User: The target is UPF0102 protein Spith_1087, from Spirochaetaceae.
Target: MNRRAQGARGEEQAVSYLLAEGYRILERNFTGSAGEVDIIAVRGRTLVFVEVKSWKGFGMSDLEYALSPRKKERIVRTAREFLLRGGFDEERFDIRFDVVFIGRSGEVRHIPAAFDGTEDGTDCSGD
Starting antibody Fv, heavy then light: VH: QVQLKESGPDLVQPSQTLSLTCTVSGFSLTKYDVHWVRQPPGKGLEWVGTLHKDGIPFYNSALKSRLSISRDTSKNQVFLKLSSLETEDTAMYYCTRSTQRFPKAHGMDYWGQGTSVTVSS VL: DIQMTQTTSSLSASLGDRVTFSCRASQDVLDFLNWYQQKPDGTVKLLIFYAKNLESGVPSRFSGSGSGTDYSLTIANLEQEDFATYFCQQNLDHSYTFGSGTKLEIK

Here is the predicted structure of the unmutated complex.
Amino acid sequence: MNRRAQGARGEEQAVSYLLAEGYRILERNFTGSAGEVDIIAVRGRTLVFVEVKSWKGFGMSDLEYALSPRKKERIVRTAREFLLRGGFDEERFDIRFDVVFIGRSGEVRHIPAAFDGTEDGTDCSGD
Amino acid sequence: QVQLKESGPDLVQPSQTLSLTCTVSGFSLTKYDVHWVRQPPGKGLEWVGTLHKDGIPFYNSALKSRLSISRDTSKNQVFLKLSSLETEDTAMYYCTRSTQRFPKAHGMDYWGQGTSVTVSS
Amino acid sequence: DIQMTQTTSSLSASLGDRVTFSCRASQDVLDFLNWYQQKPDGTVKLLIFYAKNLESGVPSRFSGSGSGTDYSLTIANLEQEDFATYFCQQNLDHSYTFGSGTKLEIK
């Protein structure tokens, strides 16, 4: 199985997980000027921008390597573009950035609020 | 050209299982969600359940214990099974589709004609 | 489940009139609100999606408005084919709740 087929399979597993958790899918593979977001979903008032990654084991360092500061910034900029194009009122939604790890056998590890949307990655609130 | 067509029995008895088929053409079941919606005589539309394009079903909570929705993608068919029928299950049954793409996401853009089902002894 | 209320069960109007249909949600549906038309023969079609977007092939005399919990469908310049029943529906969550419908009758 080639890398595109493996990536597409992992993304479908992430979509299946999110649907089972009560999310509705708004967009897949949304491409903006700054980058791409793998899945955009909503549940209640929460609008979620999801990065899908392969998971090769347990470890906090895997999470940190999966989300470089540059990658986070590209995701946040792309998400802001989606919100503007769609006419979303950011005051009405709770915006969240998640990571979903997919194992080779279809295991799912969902990290809600994996990062916040601040430009420099700093969270002054202490969360 | 997108079409959905419902088929199945028009008269069934209480306690039996209703089996309906939605046959689609002009689109792939792997690219669109398919929904079942019913309308009892003189009443409004009621969502019954959804089969997402990824093969995951969602059911109306009031019907969930009696309801099964499945598909055969090679035959372009979606199936509804509703067990332990009651007279209150008498309705027009529609199948309809939706896309997952925003901004139309999950709007039911094409509907079948509906098929009438009467549950009586 | 999110409840959708259409308090008016029927409206009467004449050809050429402007009519407005109301729909209220039990909570903010964040513009995830659709409008459907059901003809007397039972045929159903999508008119408006995401509160204000006109479906392809639907005449421009139809428009959607509102936000939060209060939404409206307006038909300007009523034509013979517009006499039908109109349903709102939320699609914010997987319950896909419809309103009870408002029937538009010729006066």
Every structure and binding outcome discussed here is computed, not measured. The first variant carries light Leu30→Asp/Tyr50→Asn/Asp93→Ile/Tyr96→Arg. How does it fare against the starting design?

Model: It is less likely to bind, by the model, so the starting design remains the incumbent. Numbering is sequential along each chain. Leu30 sits in CDR-L1, Tyr50 in CDR-L2, and Asp93 and Tyr96 in CDR-L3. The model cannot place either version on the target with confidence, so there are no contacts to compare. The edits swap two aromatic rings and a greasy side chain for polar or charged groups, which may cost buried surface, but no single edit can be blamed.

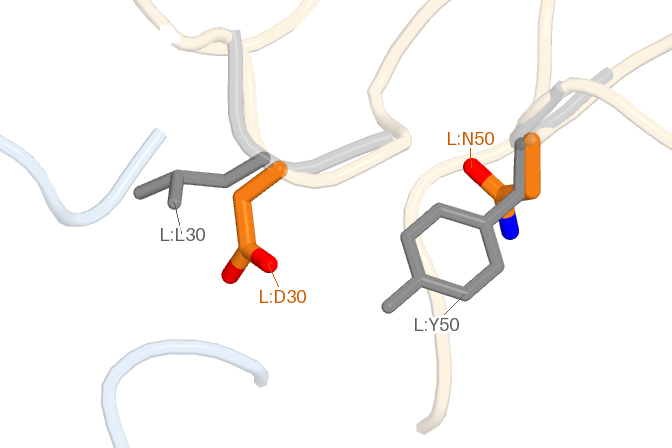
Close-up of light Leu30→Asp/Tyr50→Asn, with old side chains gray and new ones orange; target residues would be blue, but none is close enough to be drawn. Throughout, dashed lines are the polar contacts of just the one model drawn; a bond that most other predictions lack is treated as absent in the text.

User: What about a variant with light Leu30→Asn/Tyr50→Val?

Model: The modelled interface deteriorates, and the incumbent stays. Asn30 is polar but uncharged, while Val50 is greasy but much smaller than tyrosine and has no ring. Neither binder has a trustworthy placement, so the contacts don't explain the result. Loss of the Tyr50 ring is one possible reason, since both replacements tried there lack it.

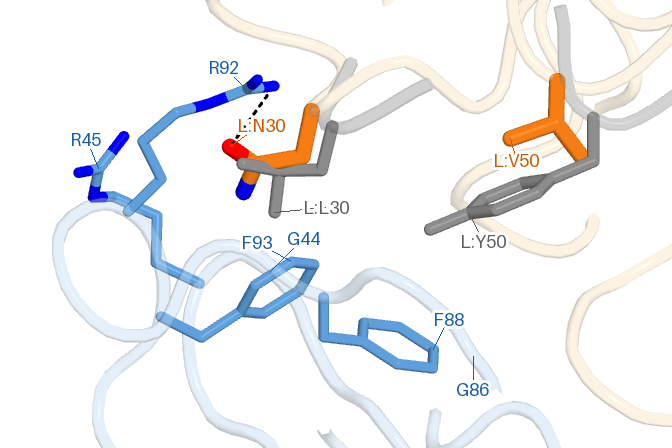
Close-up of light Leu30→Asn/Tyr50→Val, with target Gly44, Arg45, Gly86, Phe88, Arg92 and Phe93 drawn.

User: Now heavy Phe58→Leu, in CDR-H2, together with light Leu30→Asp.

Model: This variant underperforms the incumbent in silico, and neither edit is kept. Leu58 stays hydrophobic but gives up an aromatic ring; Asp30 puts a negative charge where a greasy side chain was. With both poses uncertain, nothing shows which change matters more.

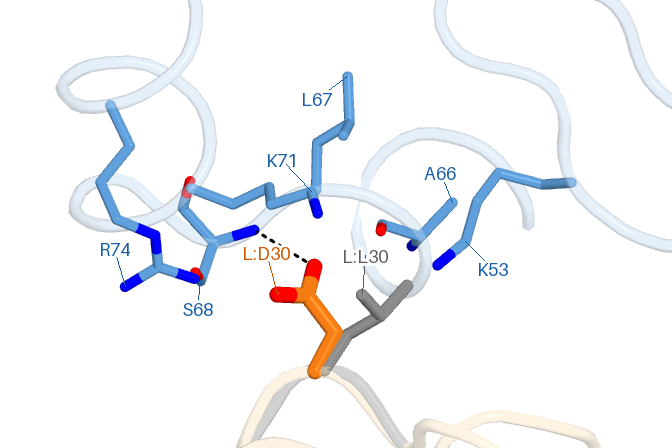
Close-up of light Leu30→Asp, with target Lys53, Ala66, Leu67, Ser68, Lys71 and Arg74 drawn.

User: Suppose light Leu30 takes the opposite charge: Leu30→Arg, with heavy Arg101→Lys in CDR-H3.

Model: Again the variant is predicted to be worse, and the incumbent is unchanged. Arg101→Lys is a mild edit that keeps the positive charge, whereas Leu30→Arg turns a hydrophobic side chain into a long cationic one. The variants so far give no sign that either charge at light position 30 helps, though each came with other edits and no contact is resolved well enough to say why.

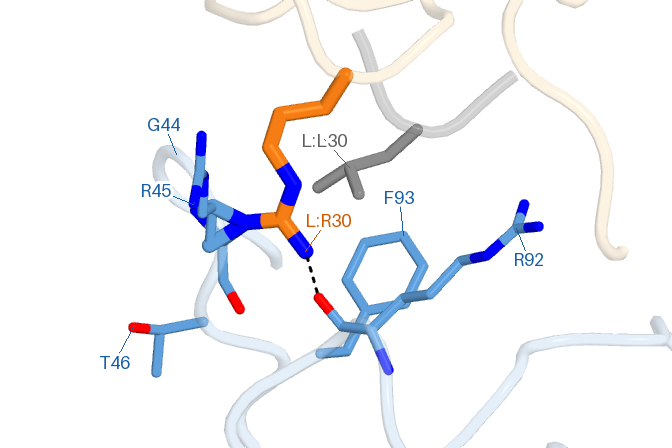
Close-up of light Leu30→Arg, with target Gly44, Arg45, Thr46, Arg92 and Phe93 drawn.

User: Then a larger greasy residue: light Leu30→Phe/Asp93→Tyr.

Model: By the model, this one is also less likely to bind than the incumbent, which carries on. Phe30 preserves hydrophobicity and adds bulk, so being greasy is evidently not enough to make up for whatever else changes. Tyr93 replaces a small acid with a large aromatic group in CDR-L3. Without a dependable pose, the cause stays open.

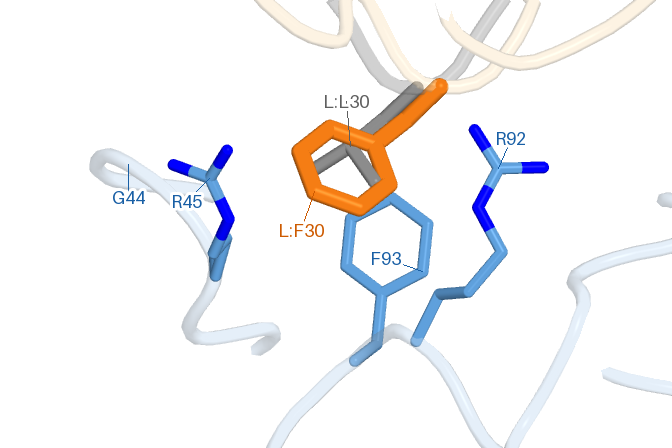
Close-up of light Leu30→Phe, with target Gly44, Arg45, Arg92 and Phe93 drawn.

User: Next, heavy Ile56→Leu/light Phe32→Leu.

Model: The incumbent holds, as the variant's predicted interface is weaker. Ile56, in CDR-H2, changes only in shape, since leucine is about as large and as greasy. Phe32, in CDR-L1, loses its ring, which is the bigger chemical change and perhaps the costlier one. No reliable contacts are available to test that.

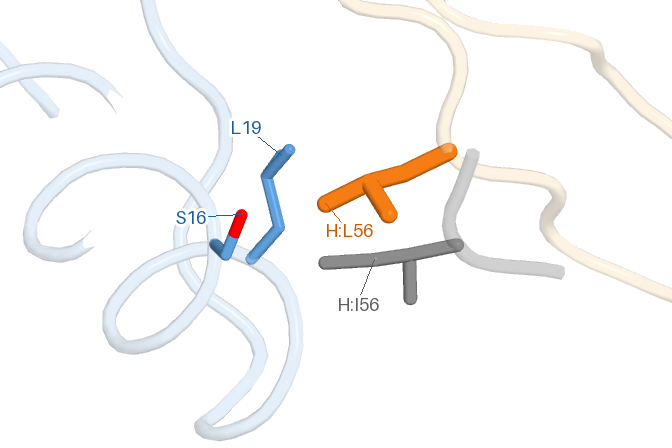
Close-up of heavy Ile56→Leu, with target Ser16 and Leu19 drawn.

User: And heavy Ile56→Leu with light Leu30→Asp instead?

Model: It underperforms in silico, and the incumbent survives. Both edits have already appeared in losing variants, each with a different partner. That makes neither look promising, but it still doesn't isolate them, and the uncertain poses offer no explanation.

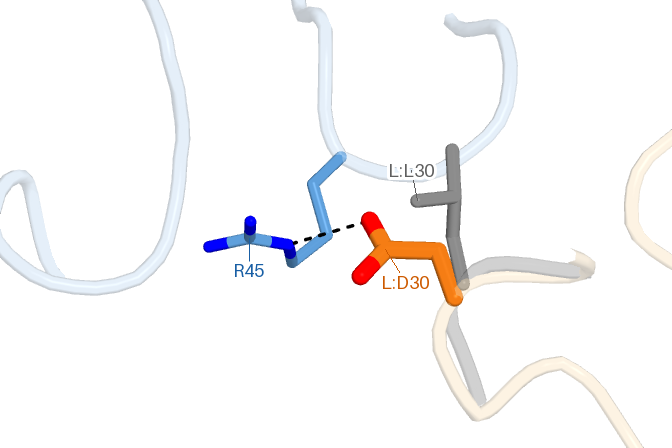
Close-up of heavy Ile56→Leu's companion edit, light Leu30→Asp, with target Arg45 drawn.

User: How about light Asp28→Gly/Tyr96→Thr?

Model: The model ranks this variant below the incumbent, so both original residues stay. In CDR-L1, Asp28→Gly removes a negative charge and the whole side chain; in CDR-L3, Tyr96→Thr trades an aromatic ring for a small polar group. Either loss could matter, but neither residue has a contact that can be relied on here.

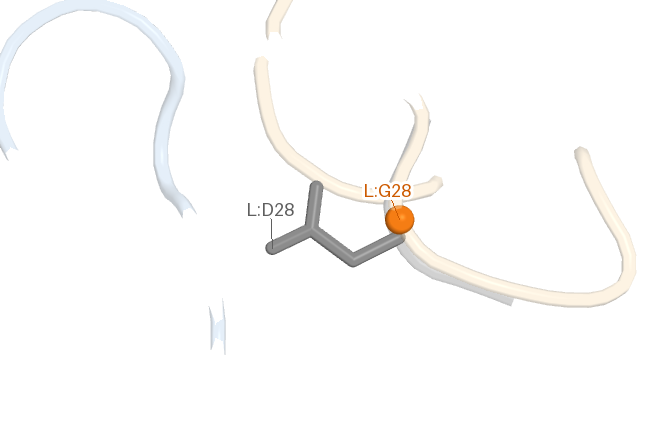
Close-up of light Asp28→Gly; no target residue is close enough to be drawn.

User: Consider heavy Phe102→Tyr, in CDR-H3, with light Leu30→Asn/Asn91→Tyr/Asp93→Ile.

Model: The modelled interface is worse than the incumbent's, and none of the four edits is carried forward. Phe102→Tyr merely adds a hydroxyl to the ring, while Asn91→Tyr swaps a small polar residue for a bulky aromatic one. Asp93→Ile also removes a charge. The result can't be divided among them, and the contacts remain unresolved.

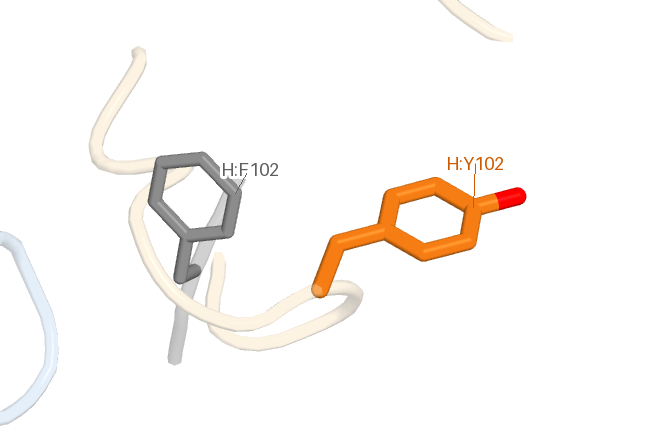
Close-up of heavy Phe102→Tyr; no target residue is close enough to be drawn.

User: Now two histidines change: heavy His106→Asn/light His94→Asn.

Model: This variant outperforms the incumbent in silico and replaces it. His106 is in CDR-H3 and His94 in CDR-L3, and neither had a confident placement before. Now heavy Asn106 hydrogen-bonds to target Arg24. The side chain of light Asn94 hydrogen-bonds to the backbone of target Tyr23 and also lies against Arg24. Small amides probably suit this polar spot, though the two edits share the credit.

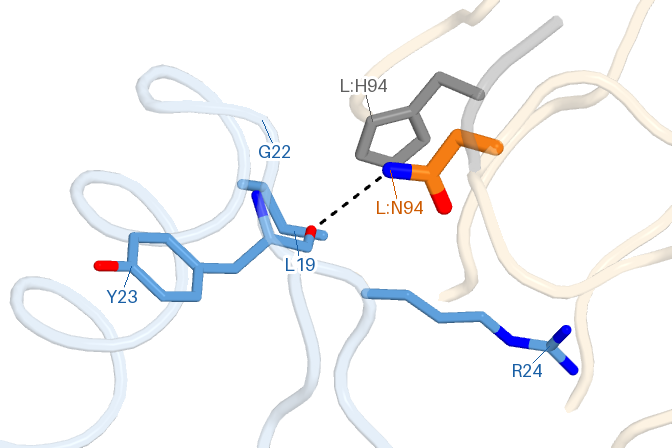
Close-up of light His94→Asn, with target Leu19, Gly22, Tyr23 and Arg24 drawn.

User: On that new incumbent, try heavy Asp54→Val/Ile56→Phe, both in CDR-H2.

Model: The variant is far more likely to bind, by the model, and becomes the incumbent. Asp54 had a salt bridge with target Arg28; Val54 gives that up and rests on Val15 instead. Ile56 touched Ser16 and Leu19, while Phe56 covers Leu19 and Ala20. The likely reason is that greasy side chains suit this hydrophobic stretch of helix better, enough to outweigh a lost charge pair. The edits came together, so their shares are unknown.

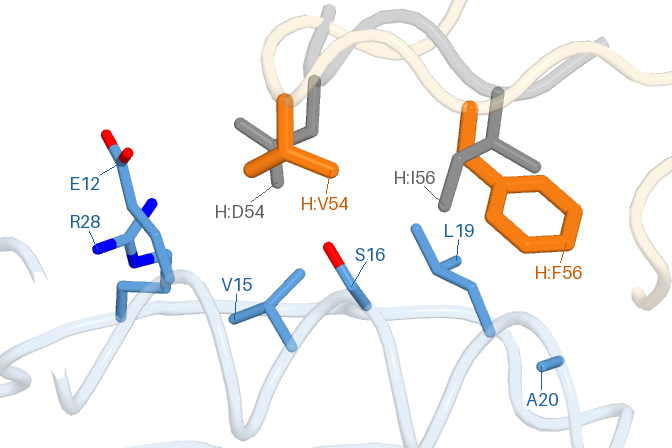
Close-up of heavy Asp54→Val/Ile56→Phe, with target Glu12, Val15, Ser16, Leu19, Ala20 and Arg28 drawn.

User: Next come four CDR-H3 and CDR-L3 edits: heavy Gln100→Asp/Pro103→Leu and light Asn91→Asp/Asp93→Thr.

Model: The modelled interface improves, and all four edits are carried forward. Heavy Asp100 now touches target Ile25, where Gln100 had no steady contact. Pro103 met only Gly86; Leu103 reaches Phe30, Phe82 and Arg85. Light Asp91 keeps the backbone hydrogen bond to Arg24 and adds a salt bridge with it, while Thr93 drops a marginal contact with that arginine. Nearby, unedited heavy Phe102 shifts from Phe30 and Arg85 to Leu26 and Phe88, and pairs backbone to backbone with Leu26. Added greasy contact and the new charge pair plausibly both help, but neither is isolated.

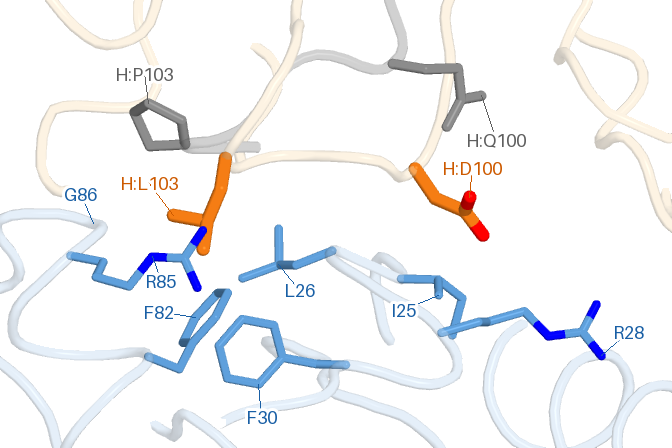
Close-up of heavy Gln100→Asp/Pro103→Leu, with target Ile25, Leu26, Arg28, Phe30, Phe82, Arg85 and Gly86 drawn.

User: From there, light Leu30→Ile/Asp91→Gln?

Model: It is predicted to be worse, so the incumbent keeps Leu30 and Asp91. Ile30 touches the same target residues as Leu30 did: Arg45, Arg92 and Phe93. Gln91 retains the backbone hydrogen bond to Arg24 but, being uncharged, loses the salt bridge. That loss is the only listed difference and so the likelier reason, although a subtle shape effect from Ile30 can't be excluded.

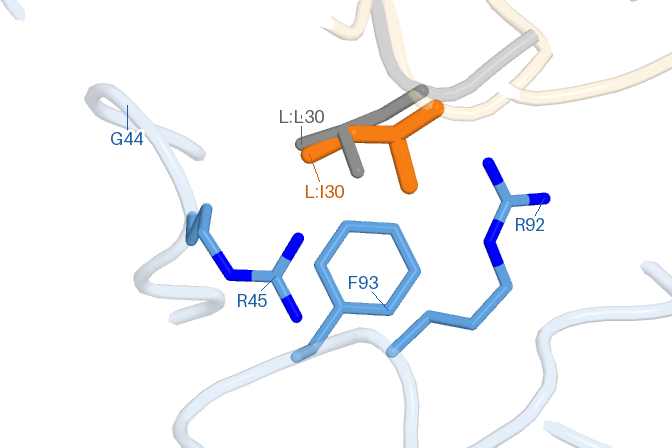
Close-up of light Leu30→Ile, with target Gly44, Arg45, Arg92 and Phe93 drawn.

User: And heavy Phe58→Met/Phe102→Arg with light Asp31→Asn/Asn94→Leu?

Model: This variant falls far below the incumbent in silico and is dropped. Met58 still touches target Leu19. Arg102, however, loses Phe102's contacts with Leu26 and Phe88 and its backbone hydrogen bonds to Leu26 and Glu27, leaving only contact with Glu27. Asn31 loses the salt bridge with Arg92. Leu94 gives up the hydrogen bond to Tyr23's backbone, though it touches Gly22, Tyr23 and Arg24. So many lost interactions plausibly explain the large drop, but not how much each edit contributes.

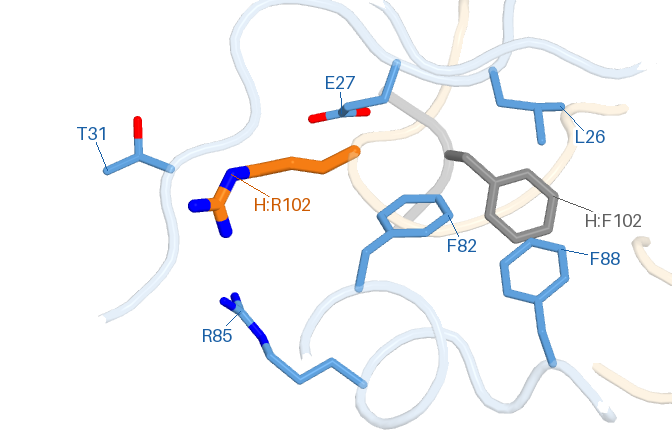
Close-up of heavy Phe102→Arg, with target Leu26, Glu27, Thr31, Phe82, Arg85 and Phe88 drawn.

User: What of heavy Phe56→Gln with light Asp28→Glu?

Model: The variant underperforms, and the incumbent stands. Gln56 keeps Leu19 but loses Ala20, while Glu28 preserves both salt bridges, with Arg45 and Arg92. Heavy Asp100 even gains contact with Arg28. Swapping a greasy ring for a polar chain against the helix is the likelier cost, though the edits weren't separated.

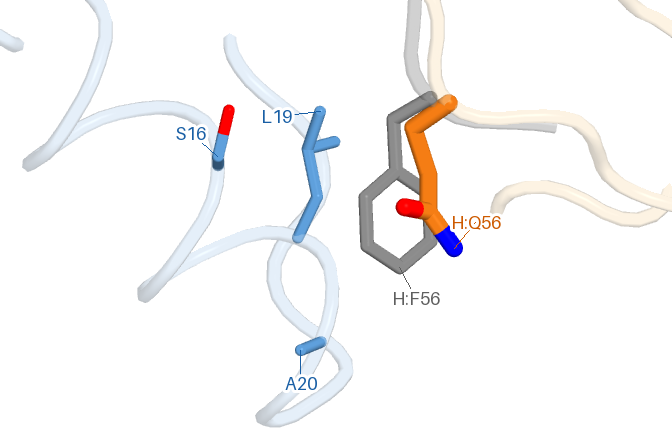
Close-up of heavy Phe56→Gln, with target Ser16, Leu19 and Ala20 drawn.

User: Which design ends up best?

Model: The one carrying the histidine-to-asparagine pair, the two CDR-H2 edits and the four CDR-H3 and CDR-L3 edits. It is predicted to be far better than the starting design, with a confidently modelled interface.
Final antibody Fv, heavy then light: VH: QVQLKESGPDLVQPSQTLSLTCTVSGFSLTKYDVHWVRQPPGKGLEWVGTLHKVGFPFYNSALKSRLSISRDTSKNQVFLKLSSLETEDTAMYYCTRSTDRFLKANGMDYWGQGTSVTVSS VL: DIQMTQTTSSLSASLGDRVTFSCRASQDVLDFLNWYQQKPDGTVKLLIFYAKNLESGVPSRFSGSGSGTDYSLTIANLEQEDFATYFCQQDLTNSYTFGSGTKLEIK

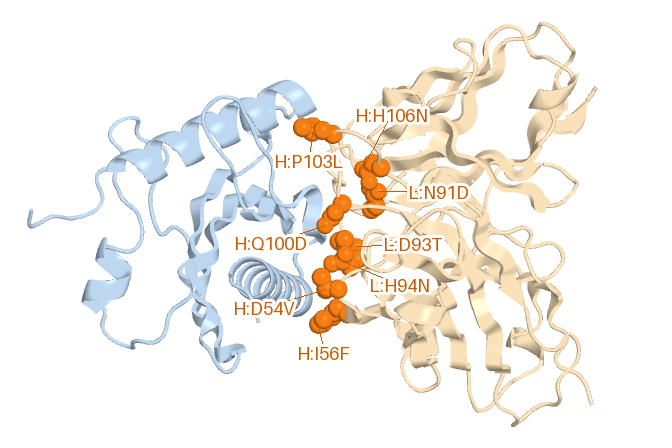
The whole final complex, with the target pale blue, the binder pale orange and the side chains that differ from the start shown as orange spheres.

User: So what does this target want from a binder?

Model: The predictions favor three kinds of contact. Against the helix around target Val15, Leu19 and Ala20, heavy positions 54, 56 and 58 want greasy side chains: Val54, Phe56 and Phe58. Leucine or glutamine at 56 appeared only in losing variants.

Along the strand from Arg24 to Glu27 and the nearby Phe30, Phe82 and Phe88, heavy Phe102 and Leu103 supply hydrophobic contact, helped by light Phe32 and Tyr50. Arginine at heavy 102 looks risky, though it was tried only alongside other edits.

Around the target's arginines, acids fit: light Asp91 facing Arg24, and light Asp28 and Asp31 facing Arg92, with Asp28 also reaching Arg45. Heavy Asn106 and light Asn94 add hydrogen bonds at Arg24 and Tyr23. Avoid giving up these charges or polar groups without a replacement. An acid isn't welcome everywhere, however: light Leu30 also lies near Arg45 and Arg92, yet every variant replacing it, with acidic, basic, polar or greasy residues, ranked worse. Other edits always came along, so keeping leucine there is the cautious choice, not a proven rule.